How does a small protein grip a surface where greasy side chains lie among arginines and lysines, and where exposed backbone needs hydrogen-bond partners? It has to cover the nonpolar atoms without stranding the polar ones. That is the problem a DUF4123 domain-containing protein from Myxococcus poses for a 69-residue minibinder.

Target sequence: MSPRARHLSALLWAAPEEGSPPLERYALLDAAREPRVYSLIRWEPAASCLYEGRIPAELAEVAPYLVRLRPDAPLLGELLGTGWGRAWGLYVEAPVAPELLRRHFRRFLKVQDERGKRLYFRYYDPRVLRTYLPTCNAEELQFVFGPVRSFLMEDEEGSSLLRFSLRDGELLLQRVPLLADTVAA

Starting binder: MKLRFIDPVEKEGDIVIYGLYSKNGKPTIDKVLTVKDSDEDSDKDSDEDSDELDYKDLYEFLLWLRKNN

Backbone model:
């Protein structure tokens, strides 16, 4: 992996605080972004489509996926390398099994505005979520996070990792500048 | 720009699809598609908690997003 990708991996698998519950790591991946995203997902046994029921093949190629990650997962190098800064998805730390986390995220595919209209919410797109979370009140934050400890994603330039978490019902944003990488230069 | 949402809701009525970013770094939310549940009562399946989106309309929207990035 490149220096930036190794730095990201170290940040993603940083040891939790003493006494904290064990954390699982997940990716939310947006296959609609680029065809390469689905080509990585289709061979990943830990991947689970967020849509329910029988999914037409064309839709599966552009759907959102939840992927439980291990530090040695084959797709990580490409996700944290080539994909970083391209809005392929975002990452989640949570002390829960993938089935419970999938149920949580499926509840957010459809949301409702104040006028009662139902909306399809693309929270798994980092361009959407990083601008949405700072606008939330405490009740909305509690609802969106649910069992999630942290959301982690690229900033707009791909030069920093953004970590969003809750502290006493308030949004905490930590920005971590990434090691320089010559892959794109 | 700001979205507000509530706890899980039953599937009913129109669904307006949003979630597009601007290429200039500005968040842009565009109404792209309304997903309708317009079958009057022809063959109602009592699958209580299923999220039945109109997958054809959803697929066309997601393709549009890919092209208009």

Structures and outcomes alike are computed, so a score rather than an experiment judges each variant. Every substitution is made in the binder, on the parent sequence, meaning the best design so far.

## Variant 1

What happens when three tyrosines give way, through Y18N, Y55Q and Y59L? Predicted binding is weaker, and the parent sequence stays.

In the parent, strand residue Y18 rests on target L119, while helix residues Y55 and Y59 cover a patch around target L59. Losing three rings plausibly removes useful packing, but the variant cannot be placed reliably enough to tell.

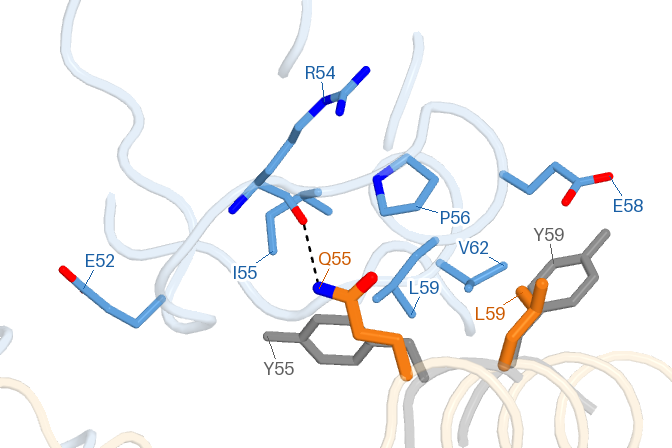
Y55Q and Y59L near target E52, P56, E58, L59 and V62, with old side chains gray, new ones orange and target residues blue. The close-ups each come from a single predicted structure, whose polar contacts are dashed; the description keeps to bonds found in a majority of the models.

## Variant 2

How does Y59L fare alongside V9D and P27L? Predicted binding is far stronger, and this becomes the parent sequence.

Loop residue V9 only grazes target R118, whereas D9 forms a salt bridge with target R106. In the second strand, P27 meets target T131, but the longer leucine also reaches V128 and Y132. Binder L59 gives up target V62, and binder D51 loses its salt bridge to target K110. The new charge pair and broader packing probably outweigh these losses, though their contributions cannot be separated.

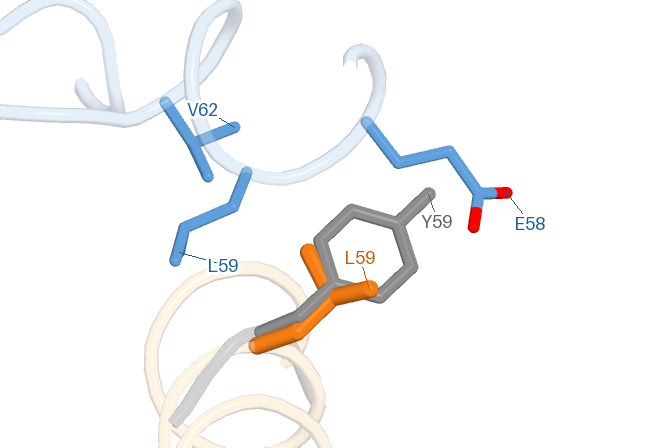
Y59L beside target E58, L59 and V62.

## Variant 3

What if Y21V removes a ring from one strand while I29Y adds one to the other? The variant underperforms badly in silico and is dropped.

The parent's Y21 brushes target R122 and V128, and its I29 lies against target L119. A tyrosine might crowd that spot, but the new binding arrangement is too uncertain to confirm it.

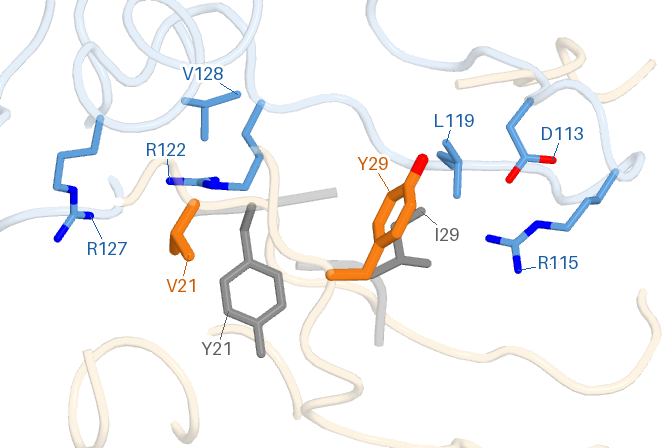
I29Y and Y21V laid onto the parent's pose, near target L119, R122 and V128.

## Variant 4

Do the loop substitutions D7L, V16R and I17V help or hurt? Together they are expected to hurt, so none is kept.

L7 gains packing against target R107, and R16 scarcely reaches target Y120. Where I17 lies against target R118 and Y120, the shorter valine holds no lasting contact, which suggests that reach matters here.

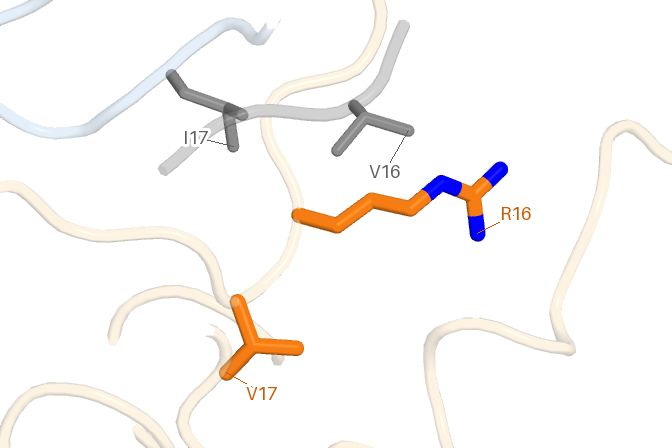
I17V and V16R, with the old binder laid onto the new pose and no target residue close enough to draw.

## Variant 5

What comes of pairing Y18D with L62Y? Predicted binding is much weaker, and the parent stands.

Y18 normally lies along target K117 and L119, while L62 in the helix touches target V62. Aspartate offers little nonpolar surface and tyrosine may be too bulky, though without a trustworthy pose both explanations are tentative.

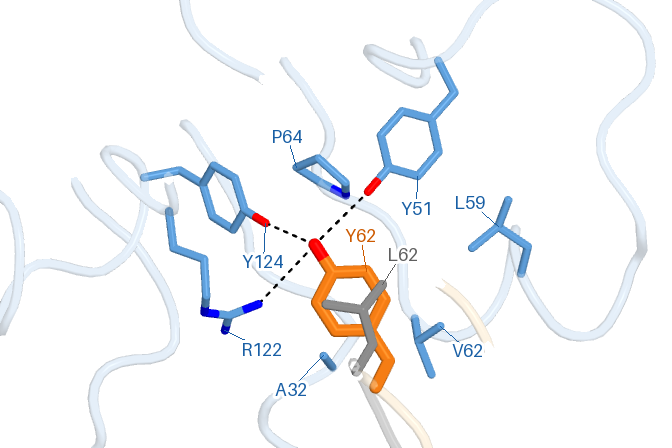
L62Y among target A32, Y51, V62 and R122.

## Variant 6

How does the binder respond to V32L and R66I? The variant is far inferior by the score and is set aside.

In the parent, loop residue V32 touches target Y120, and helix residue R66 hydrogen-bonds to the backbone of target A31 and A32. An isoleucine side chain cannot make those bonds. That is one possible cause, but the variant's placement is unresolved.

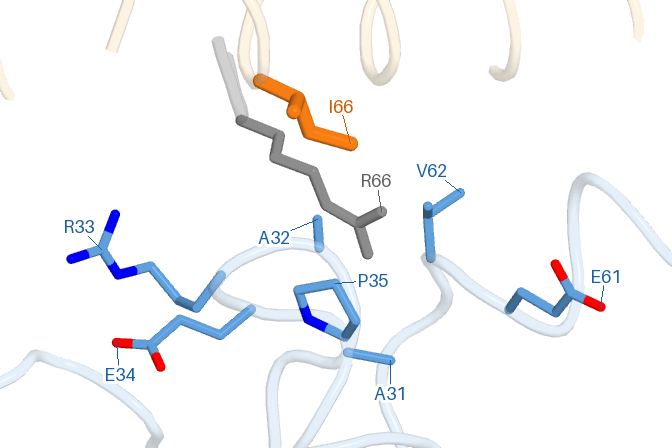
R66I near target A31, A32, P35 and E61.

## Variant 7

What do R4K and Y18N do together? They weaken predicted binding sharply, leaving the parent in place.

Loop residue K4 preserves the backbone hydrogen bond to target Q112. N18 still pairs with the backbone of target R118 and Y120 and touches L119, but loses the tyrosine's contact with target K117. Strand pairing may need side-chain packing to support it.

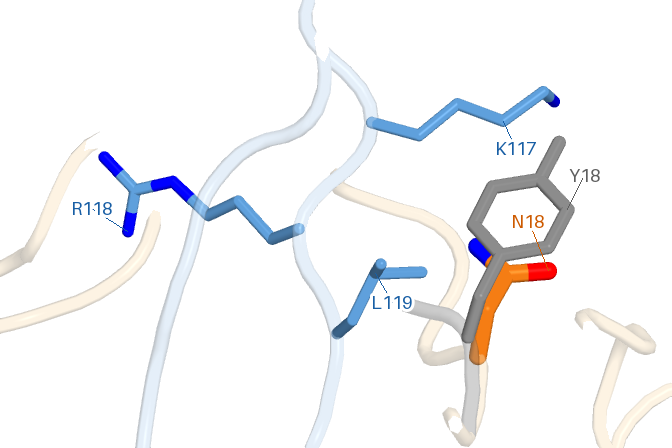
Y18N beside target K117, R118 and L119.

## Variant 8

And if R4K comes with I17M? This variant outperforms the parent by a wide margin in silico, and both substitutions are carried forward.

K4 keeps the same backbone bond, and M17 touches target R118 and Y120 just as isoleucine does. Flexible methionine may fit better against the arginine's stalk and the aromatic ring, but the unchanged contacts do not explain the gain.

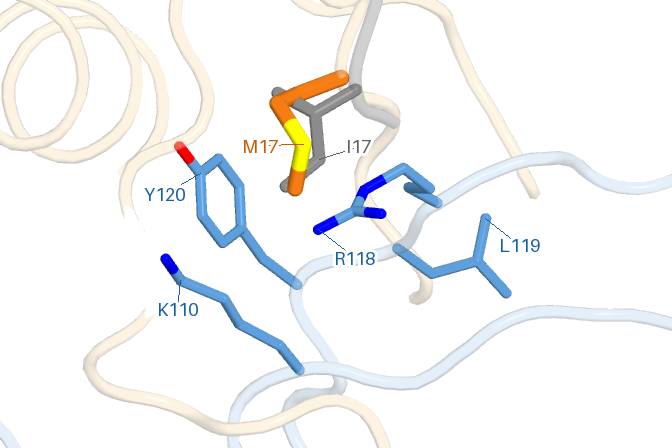
I17M near target K110, R118 and Y120.

## Variant 9

What follows from I6L, L65F and N69F, near the two ends of the chain? Predicted binding is about the same, so the parent is retained.

L6 reproduces the contacts of I6 with target K110, V111, Q112 and R118, and F65 rests on target R122 as leucine does. F69 keeps a backbone hydrogen bond to target R33 but loses the asparagine's bonding to target R127. Each change may be minor, or their effects may cancel.

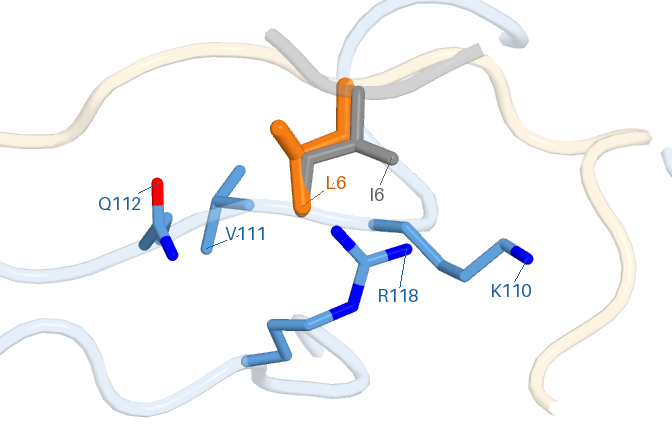
I6L beside target K110, V111, Q112 and R118.

## Variant 10

How does the helix take Y55Q and L58I? The pair is inferior by the score and is not adopted.

Y55 hydrogen-bonds to the backbone of target E52 and covers target P56 and L59. Glutamine bonds to the backbone of target R54 instead and leaves P56. Branching closer to the backbone than leucine, I58 keeps target Y120 but loses target Y51 and L59. Either retreat could loosen the helix.

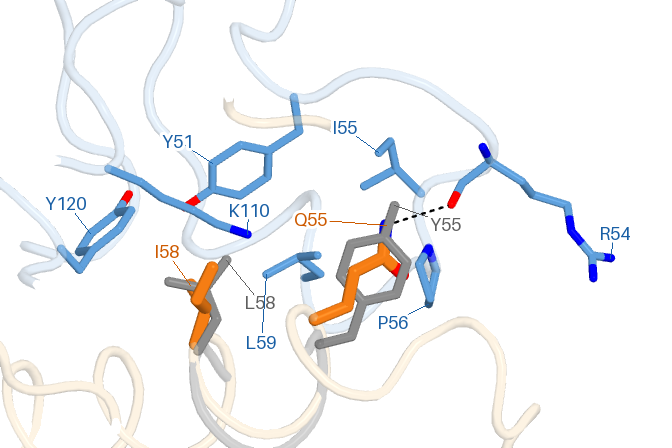
Y55Q and L58I near target Y51, R54, P56, L59 and Y120.

## Variant 11

Where does Y18N lead when combined with L65F? Predicted binding is far weaker, and the parent is unchanged.

F65 still meets target R122. N18 loses both the packing against target K117 and the backbone bond to target R118. Since L65F also appears in the neutral variant 9, suspicion falls mainly on the missing tyrosine.

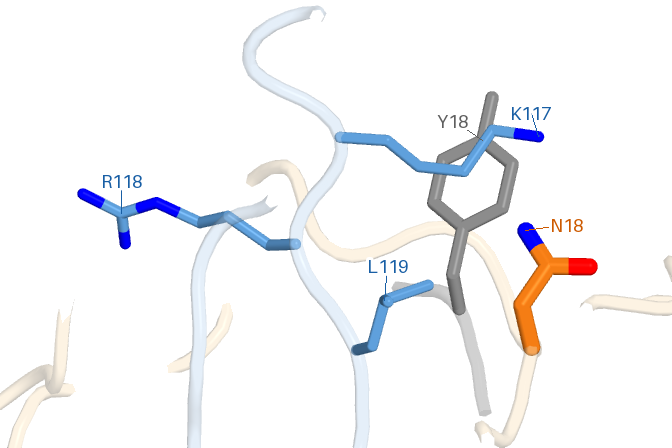
Y18N with target K117, R118 and L119.

## Variant 12

What about I6L and N69F on their own? They are expected to hurt and are left behind.

L6 again matches the contacts of isoleucine. F69 retains backbone bonds to target R33 and R127, but lacks the asparagine's side-chain bond to R127, a possible cost. Variant 9 differs only by L65F, so that substitution seems to compensate in this setting.

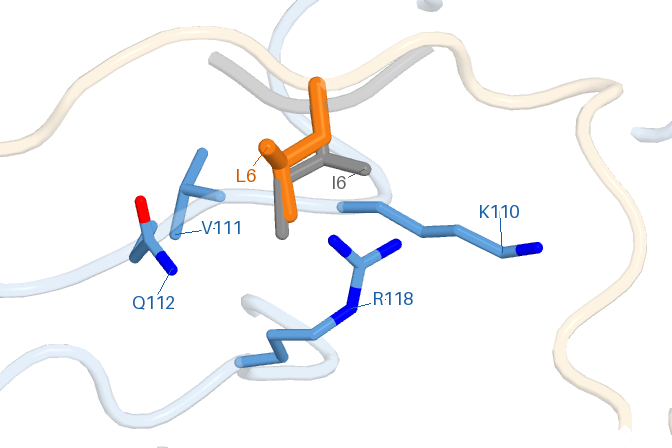
I6L against target K110, V111, Q112 and R118.

## Variant 13

What is the effect of I6L, Y18N and D54E? The variant underperforms heavily in silico and is discarded.

L6 keeps its partners, and neither acid at helix position 54 settles against the target. N18 once more loses target K117, while binder M1 loses contacts with target Y132 and T135. Every variant replacing Y18 has fallen behind, which points to its ring, although none changes it alone.

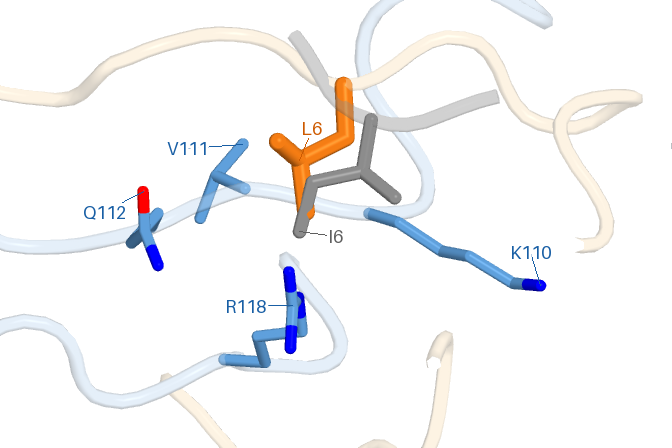
I6L next to target K110, V111, Q112 and R118.

## Variant 14

How do Y55Q and L65F behave as a pair? Predicted binding is much weaker, so neither is taken up.

Q55 again trades the backbone of target E52 for that of R54 and leaves target P56, while F65 stays on target R122. The echo of variant 10 implicates position 55, though lost contacts at binder M1 may contribute.

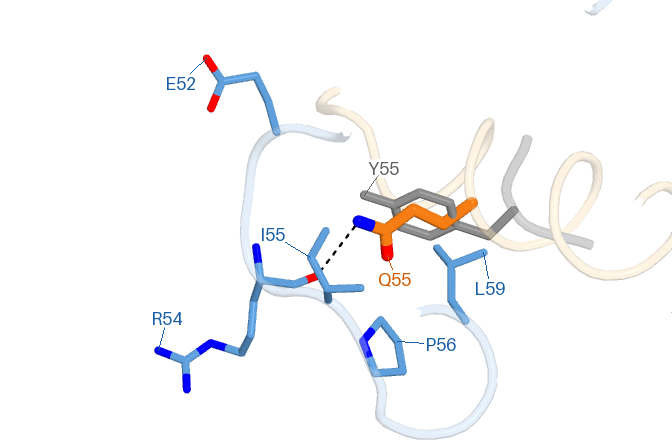
Y55Q near target E52, R54, P56 and L59.

## Variant 15

What happens with L20I in the first strand and Y55D in the helix? The result is far inferior by the score, and the parent remains.

L20 nestles against target L119 and F121 and pairs with the backbone of target Y120 and R122, whereas I20 merely skims target V128. D55 keeps only target L59, losing P56 and the bond to E52. Strand and helix both appear to suffer.

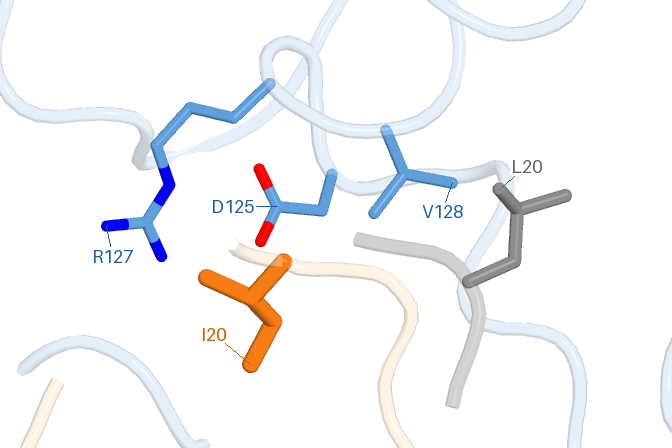
L20I near target D125, R127 and V128, with the old binder laid onto the new pose.

## Variant 16

What do two phenylalanines, L27F and Y55F, bring? They are expected to hurt greatly and are not kept.

F27 touches the same target residues as leucine: V128, T131 and Y132. F55 still covers target P56 and L59 but has no hydroxyl for the backbone of target E52. That bond may matter, or the larger F27 may disturb binder M1, which loses contacts with target Y132 and T135.

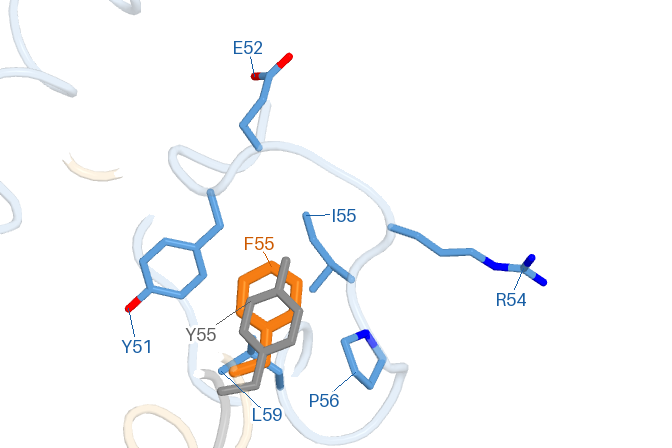
Y55F beside target E52, P56 and L59.

## What the target asks for

Variant 8 is the best design overall, with far stronger predicted binding than the start. It carries R4K, V9D, I17M, P27L and Y59L.

Final binder: MKLKFIDPDEKEGDIVMYGLYSKNGKLTIDKVLTVKDSDEDSDKDSDEDSDELDYKDLLEFLLWLRKNN

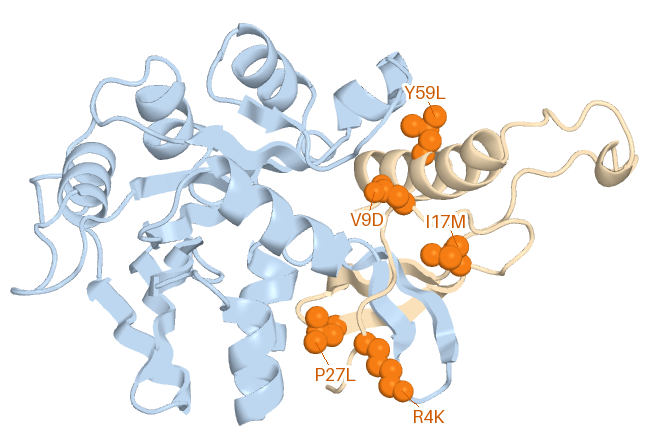
The final complex, with the target pale blue, the binder pale orange and side chains that differ from the start as orange spheres.

The predictions favor a binder that pairs with the target's backbone and covers the neighbouring side chains. Binder K4 and I6 bond to target Q112 and K110, flanked by nonpolar packing from binder L3 and F5, while binder Y18 and L20 pair along target R118 to R122. Because substitutions come in groups, individual preferences are inferences: an acid at binder position 9 facing target R106, methionine at 17, tyrosine at 18, and leucines at 20 and 27.

In the binder's helix, the predictions favor Y55 with both its ring and its hydroxyl, L58 for nonpolar packing, and R66 for hydrogen bonds to the target's backbone. They argue against small polar residues at 18 or 55, valine at 17, and isoleucine at 20, 58 or 66.